# Reading a minibinder's interface with a DUF3830 protein

The starting design is a helical minibinder of 91 residues, set against the strands and loops of a DUF3830 family protein from Coriobacteriaceae. Every structure and binding outcome here comes from computation, with nothing measured.

Target sequence: MAQKLKITLGGESYLADLLWQEAPRTCEAFIAACPFESRIFSAKICDAEVTYPVPGEIADLDLMENPKFEEPAGAVVWYGAWSSICIFFDICEPYGTCNMFARICDADRERFAAACRAVWDDQGAPIRNEIVDVEDEEA

Starting design: SILERIADGMTDEELEDAVELRYFLHEAIEYGSATEEEFQEMVEVFNSLPDDIQFFIFFGGPALFDEILERRGLRVPYDLEAFLERMRRKR

Predicted structure:
Amino acid sequence: MAQKLKITLGGESYLADLLWQEAPRTCEAFIAACPFESRIFSAKICDAEVTYPVPGEIADLDLMENPKFEEPAGAVVWYGAWSSICIFFDICEPYGTCNMFARICDADRERFAAACRAVWDDQGAPIRNEIVDVEDEEA
Amino acid sequence: SILERIADGMTDEELEDAVELRYFLHEAIEYGSATEEEFQEMVEVFNSLPDDIQFFIFFGGPALFDEILERRGLRVPYDLEAFLERMRRKR
Repeated sequence: MAQKLKITLGGESYLADLLWQEAPRTCEAFIAACPFESRIFSAKICDAEVTYPVPGEIADLDLMENPKFEEPAGAVVWYGAWSSICIFFDICEPYGTCNMFARICDADRERFAAACRAVWDDQGAPIRNEIVDVEDEEA
Repeated sequence: SILERIADGMTDEELEDAVELRYFLHEAIEYGSATEEEFQEMVEVFNSLPDDIQFFIFFGGPALFDEILERRGLRVPYDLEAFLERMRRKR
């Protein structure tokens, strides 16, 4: 069994891989906050970035454990200044250094990008994050 | 920084409103401090703002906000009812 992040947005679900080697403390803090529901907003100036607060108390709010200057498509980052998740769902110009702790799985990346693009016209839409155990089929 | 350049382009009132809006959105999501109707009012205010101010609201952070407010000699009351009344009058 492997832990993955499950994101529910627009009635559909998407998986992300947790970057345990690169950002172990961020992953631990995030898992402790799950499951949670929030409201997602588009960062329109960045074109391909969405953000949502993580409710509850989060340890190490200003943690910069795995800093990235260029975020790959599907990058899930922790923005500790406001206890928030940012996701760069497609290639865009970075505005600064971000703490990346997860990435949307390849299989879900295109579908998730389309769902995030729809937030542009539906600011404050509900989003859910939870940790799920995905079965490792090594028969 | 882009965030400081955005703040430099705002009037004192615009800056105070932006900082308050971010606080109230966060409180509504985390603690349920607003009704759904009040939350949607806050979303309408947010959507009325220029894209760069929307970015400032979500990526500035409390430390930067405190620094900018102090530098400009500003104080915000963080009073949701007063904020929403003020926004309704502007519409």

The binder's helix 2 reaches from target Trp82 past Phe41 to Pro53 and Pro55. Helix 3 lies against target Phe41, Arg39, Gln123 and Gly124, with binder Glu36 forming a salt bridge to the arginine. Helix 4 presents binder Phe55, Phe58 and Phe59 to a surface that includes target Ile45, Thr51 and Tyr79, while helix 5 rests against target Ala81 and Trp82.

Each design is made from and compared with the reference, the best design so far. Replacements carry forward only when they improve on it.

## Around target Arg39, Trp82 and Pro55

If F39S and P62F are made, does binding suffer? Yes, it is predicted to suffer greatly. In the reference, binder Phe39 on helix 3 lies against target Arg39 and Gly124, and binder Pro62 on helix 5 meets target Ala81 and Trp82. The variant cannot be placed reliably on the target. Lost aromatic surface at 39 or added bulk at 62 could be responsible.

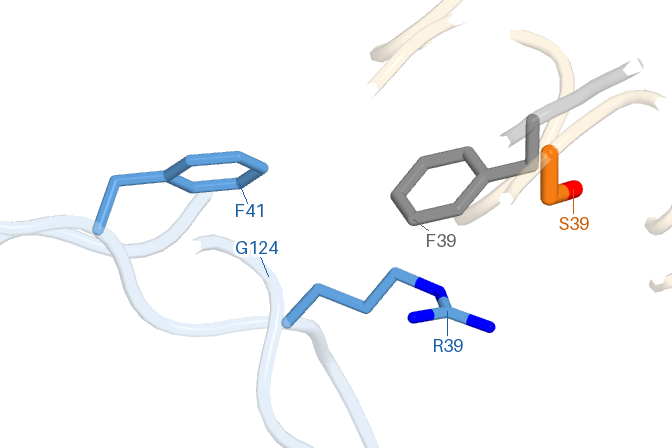
F39S beside target Arg39, Phe41 and Gly124, with the old side chain gray, the new one orange and target residues blue. Throughout, dashed lines are the polar contacts of just the one model drawn; the discussion ignores those that don't recur across predictions.

Is P62L a favorable change for binding? It is predicted to be neutral, so the reference stays. Leucine keeps the proline's contact with target Trp82 but gives up Ala81, which suggests that the proline ring itself is dispensable.

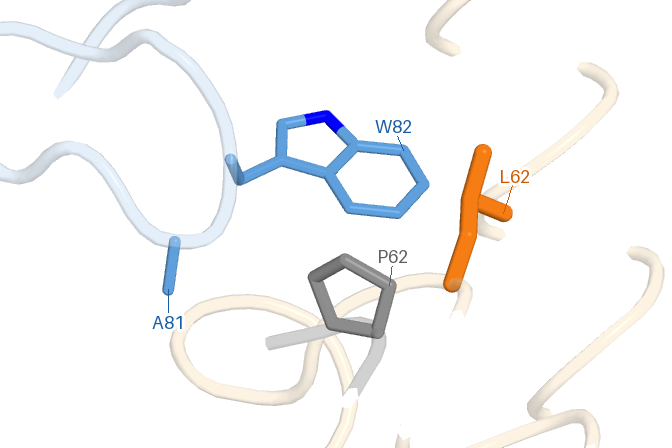
P62L beside target Ala81 and Trp82.

Is E30V deleterious to binding? No, it is predicted to be advantageous, and this design becomes the reference. On helix 2, binder Glu30 touches target Pro55 and hydrogen-bonds to the backbone of Gly56. Valine gives up that bond but meets both target Pro53 and Pro55, while binder His26 gains contact with target Trp82. A compact nonpolar side chain plausibly suits the proline rings better than a charged one.

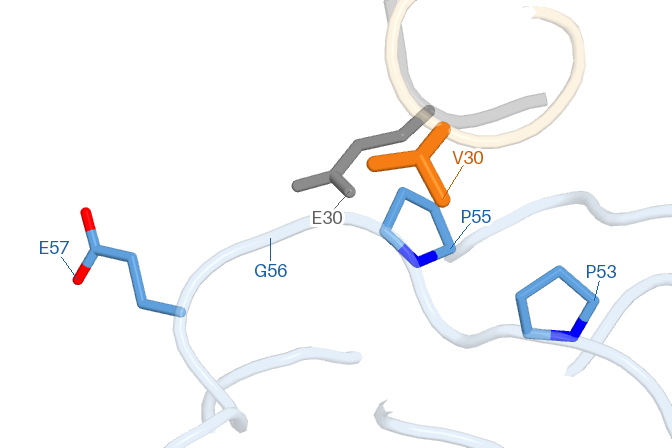
E30V beside target Pro53, Pro55, Gly56 and Glu57.

## Target Phe41 and its surroundings

Were the binder to carry R22A and F46G, how would it fare? Likely better than the reference, and both replacements carry forward. On helix 2, Ala22 touches target Trp82 as the arginine does. On helix 3, Gly46 gives up the phenylalanine's contacts with target Phe41 and Gln123. Binder His26 gains a hydrogen bond to target Trp82 and takes over contact with target Pro53 from binder Val30, while binder Gln54 reaches target Lys44. Removing bulk may let the helices settle differently, though neither replacement can be credited alone.

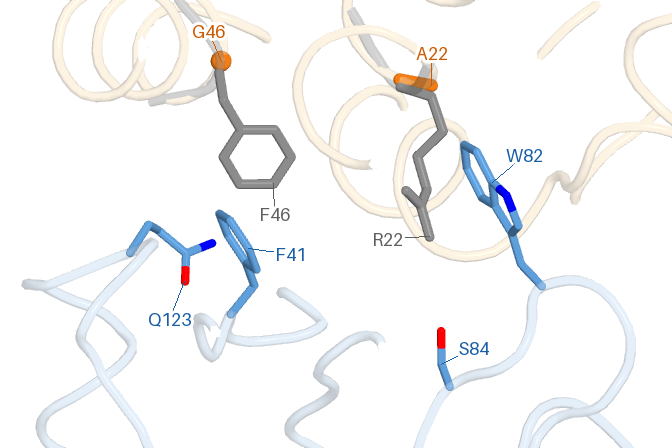
R22A and F46G with target Phe41, Trp82, Ser84 and Gln123.

Do F55L and F58L impair binding? No, predicted binding is left about intact, and the reference stays. On helix 4, binder Phe55 touches target Ala43, Ile45 and Tyr95, of which leucine keeps only Ile45. Binder Leu58 preserves the contacts with target Phe41 and Thr51. Although binder His26 and Gln54 also lose contacts, smaller hydrophobic side chains appear adequate here.

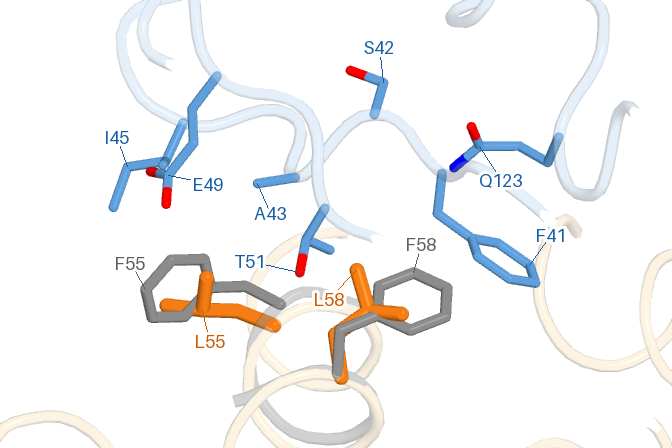
F55L and F58L with target Phe41, Ala43, Ile45 and Thr51.

Do L25M and I29L hurt or help binding? They are predicted to hurt. On helix 2, Met25 engages target Phe41, which the leucine only grazes, while Leu29 keeps target Arg39, Phe41 and Pro53 but loses Ser38. Binder Ala22 leaves target Trp82, and the hydrogen bond from binder His26 shifts to that tryptophan's backbone. The new shapes may together alter how the helix sits.

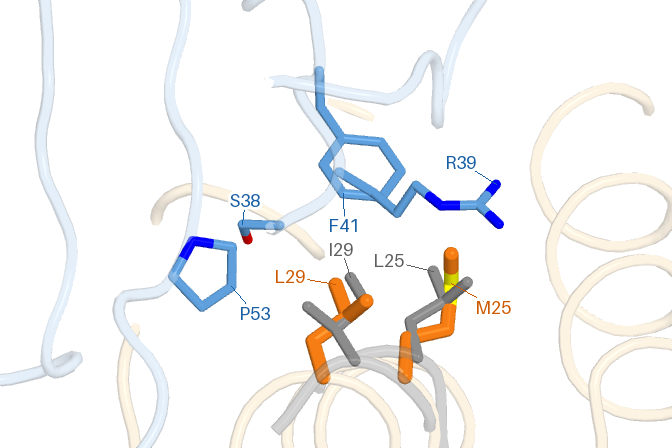
L25M and I29L with target Ser38, Arg39, Phe41 and Pro53.

If V30L and I57V are made, does binding suffer? Yes, the prediction is worse. Binder Leu30 adds target Pro53 to the valine's contact with Pro55, while position 57 on helix 4 only brushes target Trp82 with either side chain. The losses lie elsewhere: binder Tyr23 leaves target Trp82, binder His26 loses its hydrogen bond there, and binder Phe58 leaves target Thr51. This pair alone cannot show which replacement is responsible.

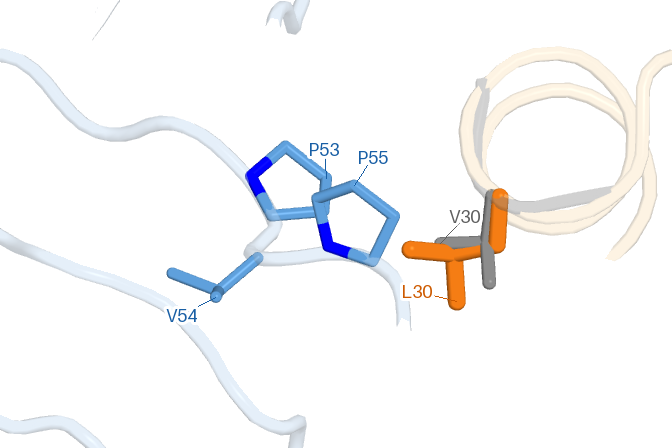
V30L beside target Pro53, Val54 and Pro55.

Are I29W and F58S favorable changes? No, they are predicted to be strongly unfavorable. In the reference, binder Ile29 fits among target Ser38, Arg39, Phe41 and Pro53, and binder Phe58 covers target Phe41 and Thr51. No dependable arrangement emerges for the variant. Tryptophan may crowd its site, while serine removes most of a nearby hydrophobic side chain.

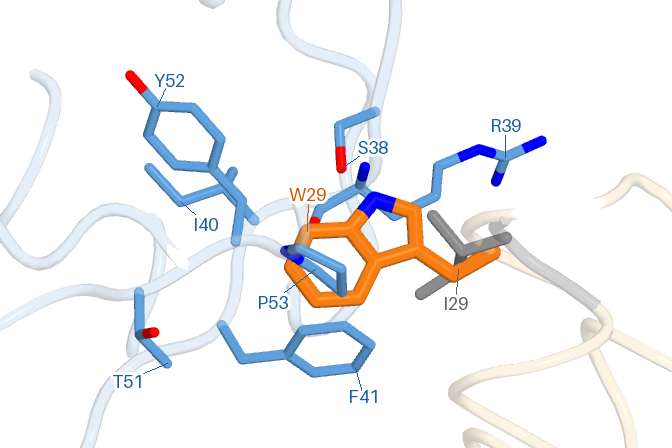
I29W, laid onto the reference's pose, with target Ser38, Arg39, Phe41 and Pro53.

## Helix 4 against target Lys44 and Tyr79

Are Q54V and G61I deleterious to binding? Yes, they are predicted to be. Binder Gln54 touches target Lys44 and hydrogen-bonds to Gln123, whereas valine only skims target Ser42 and Gln123. In the binder's following loop, Ile61 turns the glycine's faint contact with target Ala81 into a firmer one. Binder Gly60 gains a backbone hydrogen bond to target Tyr79, but binder Phe59 stops packing against it. Losing either the glutamine's amide or the glycine's flexibility could explain the result.

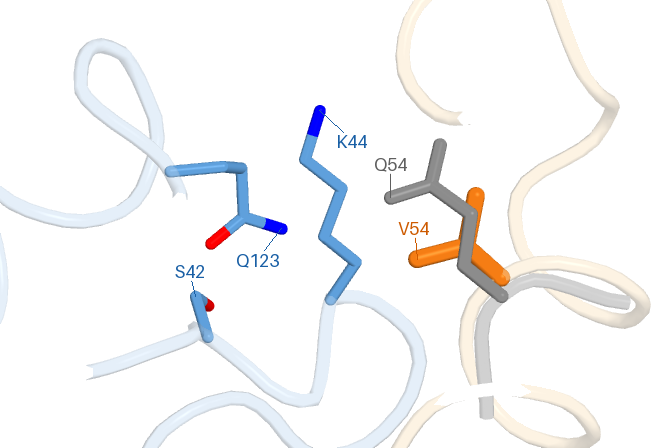
Q54V beside target Ser42, Lys44 and Gln123.

Were the binder to carry F39Q and D51V, how would it fare? Likely far worse than the reference. Binder Gln39 hydrogen-bonds to target Arg39 in place of the ring's packing against Arg39 and Gly124. On helix 4, Val51 keeps the aspartate's contact with target Lys44 and adds Ile45, but removes a negative charge beside the lysine. Binder Tyr23, Val43 and Phe58 also lose contacts, and the gains apparently fail to compensate.

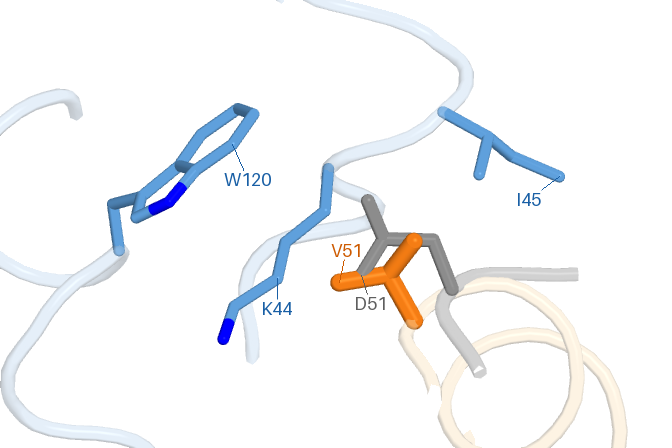
D51V beside target Lys44, Ile45 and Trp120.

Does I57V alone impair binding? Yes, predicted binding is impaired. Both side chains merely graze target Trp82, so direct contacts do not explain it. Binder Phe58 and Phe59 lose packing against target Thr51 and Tyr79 respectively, though binder Gly60 gains a backbone hydrogen bond to that tyrosine. Isoleucine may help position its neighbors. The earlier decline with V30L and I57V therefore need not come from the leucine.

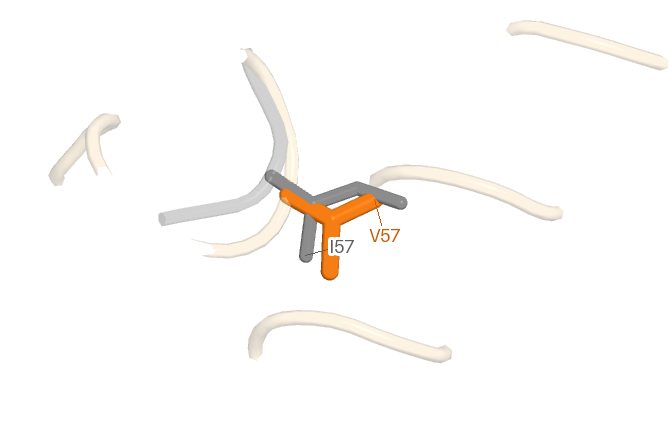
I57V, with no target residue close enough to be drawn.

Does F59H hurt or help binding? Neither, by the prediction, and the reference stays. Binder Phe59 sits among target Ala43, Glu49, Thr51, Tyr79 and Cys86. Histidine keeps the backbone hydrogen bond to target Tyr79, lies against Tyr79 and Tyr95, and hydrogen-bonds to Glu49 and Tyr95. In this partly polar pocket, the new bonds seem to offset the lost packing.

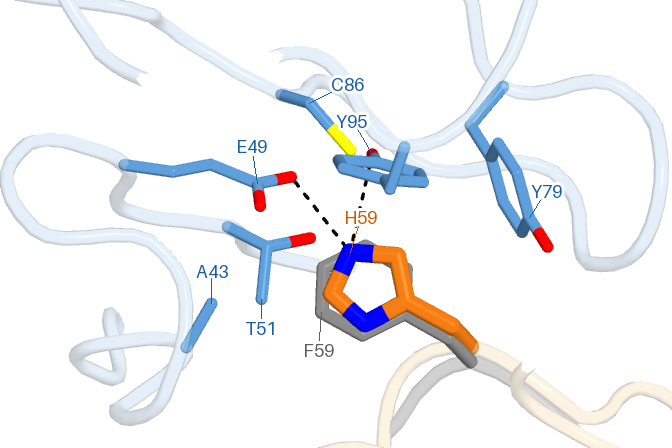
F59H among target Ala43, Glu49, Thr51, Tyr79, Cys86 and Tyr95.

## The target loops at Tyr95 and Trp82

If L3P is made, does binding suffer? No, it is expected to hold steady. Binder Leu3 on helix 1 touches target Tyr95. Proline makes no lasting contact, but binder Phe59 now meets that tyrosine. Proline often disrupts helices, yet may cost little so near the start of the chain.

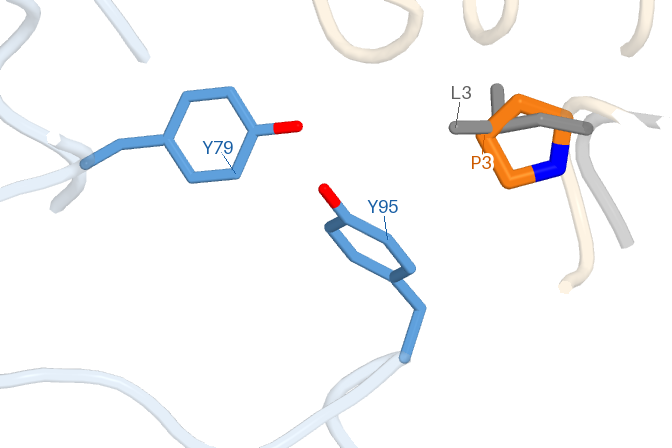
L3P with target Tyr79 and Tyr95.

Is Y23V a favorable change? It is neutral in the prediction, and the reference again stays. Binder Tyr23 on helix 2 rests against target Trp82, which the shorter valine hardly reaches. This particular aromatic contact appears to contribute little.

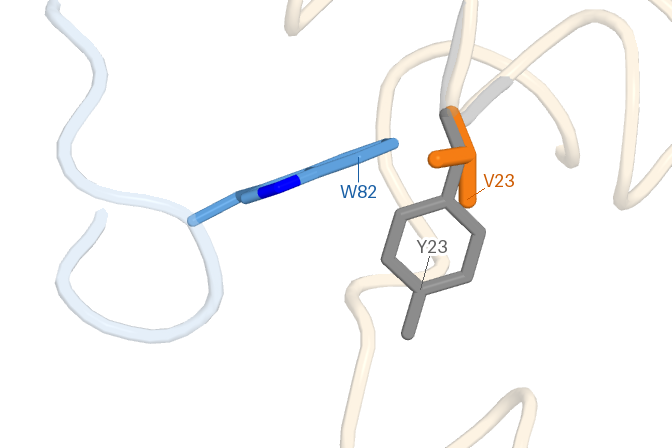
Y23V beside target Trp82.

Are A22L and P62V deleterious to binding? Yes, the predicted loss is large. Binder Ala22 and Pro62 both lie against target Trp82, whereas Leu22 has no stable target contact and Val62 only skims the ring. Binder Tyr23 also leaves it, and binder His26 loses its hydrogen bond there. The fit around the tryptophan seems to loosen, perhaps through bulk at 22 or branching close to the backbone at 62.

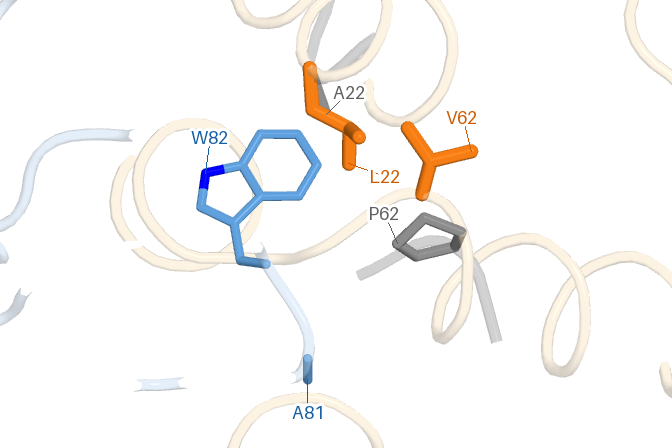
A22L and P62V with target Ala81 and Trp82.

## The strand surface around target Thr51

Were the binder to carry V30M and F58N, how would it fare? Likely on par with the reference, which stays. Binder Met30 extends the valine's contact with target Pro55 to Pro53 and Val54. Binder Asn58 keeps target Phe41 but loses Thr51. A gain at one site may balance a loss at the other, or both replacements may matter little.

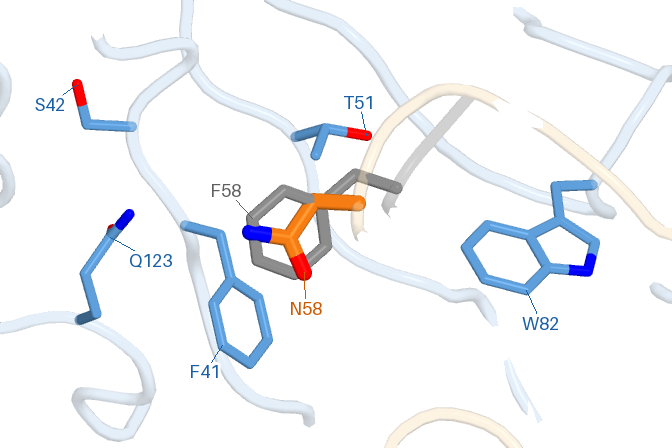
F58N with target Phe41, Ser42, Thr51, Trp82 and Gln123.

Do F24L and F58L impair binding? No, they improve predicted binding, and this design becomes the reference. Position 24 on helix 2 has no persistent target contact before or after, and binder Leu58 meets target Phe41 and Thr51 as the phenylalanine does. Binder Gln54 moves its hydrogen bond from target Gln123 to Lys44, and binder Tyr23 leaves target Trp82. These contacts do not clearly explain the gain, which belongs to the pair.

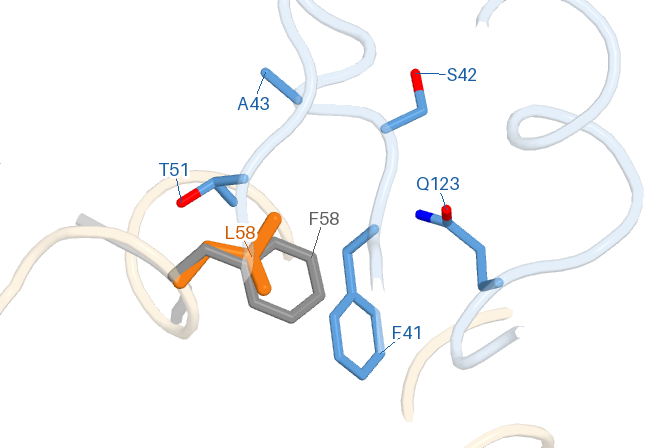
F58L with target Phe41, Ser42, Ala43, Thr51 and Gln123.

Do F39E and F59N hurt or help binding? They are predicted to hurt. Binder Glu39 loses the ring's contact with target Gly124 and forms a salt bridge to Arg39, but the bridge from binder Glu36 disappears. Binder Asn59 keeps the backbone hydrogen bond to target Tyr79 and none of the phenylalanine's packing. The design seems to trade one salt bridge for another while leaving a pocket underfilled.

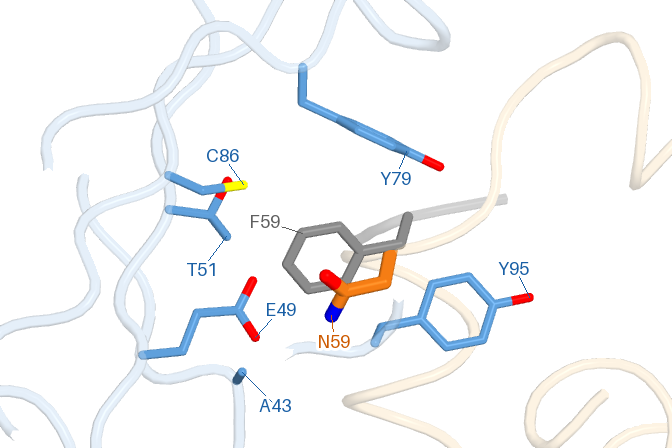
F59N among target Ala43, Glu49, Thr51, Tyr79, Cys86 and Tyr95.

## The whole interface

The best design overall carries R22A, F24L, E30V, F46G and F58L. It ranks far above the start in predicted binding, and its interface is modeled with confidence.

Final design: SILERIADGMTDEELEDAVELAYLLHEAIVYGSATEEEFQEMVEVGNSLPDDIQFFILFGGPALFDEILERRGLRVPYDLEAFLERMRRKR

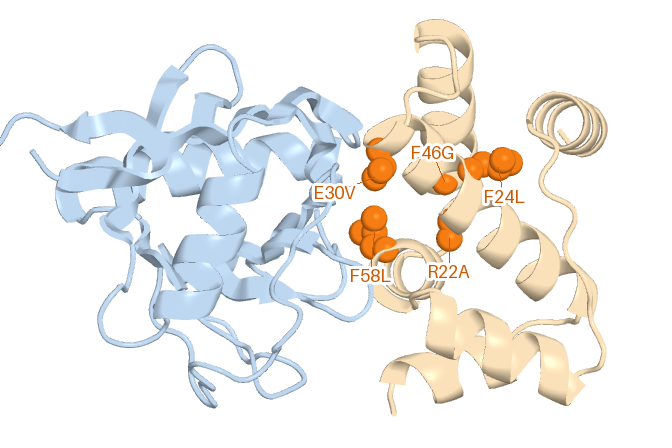
The final complex, with the target pale blue, the binder pale orange and side chains that differ from the start as orange spheres.

The predictions favor a mostly hydrophobic binder face. On helix 2, that means Ile29 against target Phe41 and Pro53, and a nonpolar residue at 30, with valine best supported, beside target Pro55. Target Trp82 is best surrounded by a small residue at binder position 22, a hydrogen-bonding His26, Phe65, and proline or leucine at 62.

On helix 3, they favor binder Phe39 and Glu36 against target Arg39, with no need for a large side chain at 46. On helix 4, they favor a hydrophobic residue at 55 against target Ile45, leucine or phenylalanine at 58 over target Phe41 and Thr51, and a ring at 59, either phenylalanine or histidine, beside target Tyr79. Binder Asp51 and Gln54 provide polar partners for target Lys44.

The clearest single change to avoid is shortening binder Ile57 to valine, even though it scarcely meets the target. The other cautions come from paired replacements and are less certain: every design with a polar residue at 39 falls behind, as do those that replace Ile29, combine Q54V with G61I, or combine A22L with P62V. An added hydrogen bond or salt bridge does not by itself ensure better predicted binding, so weigh it against the packing it displaces.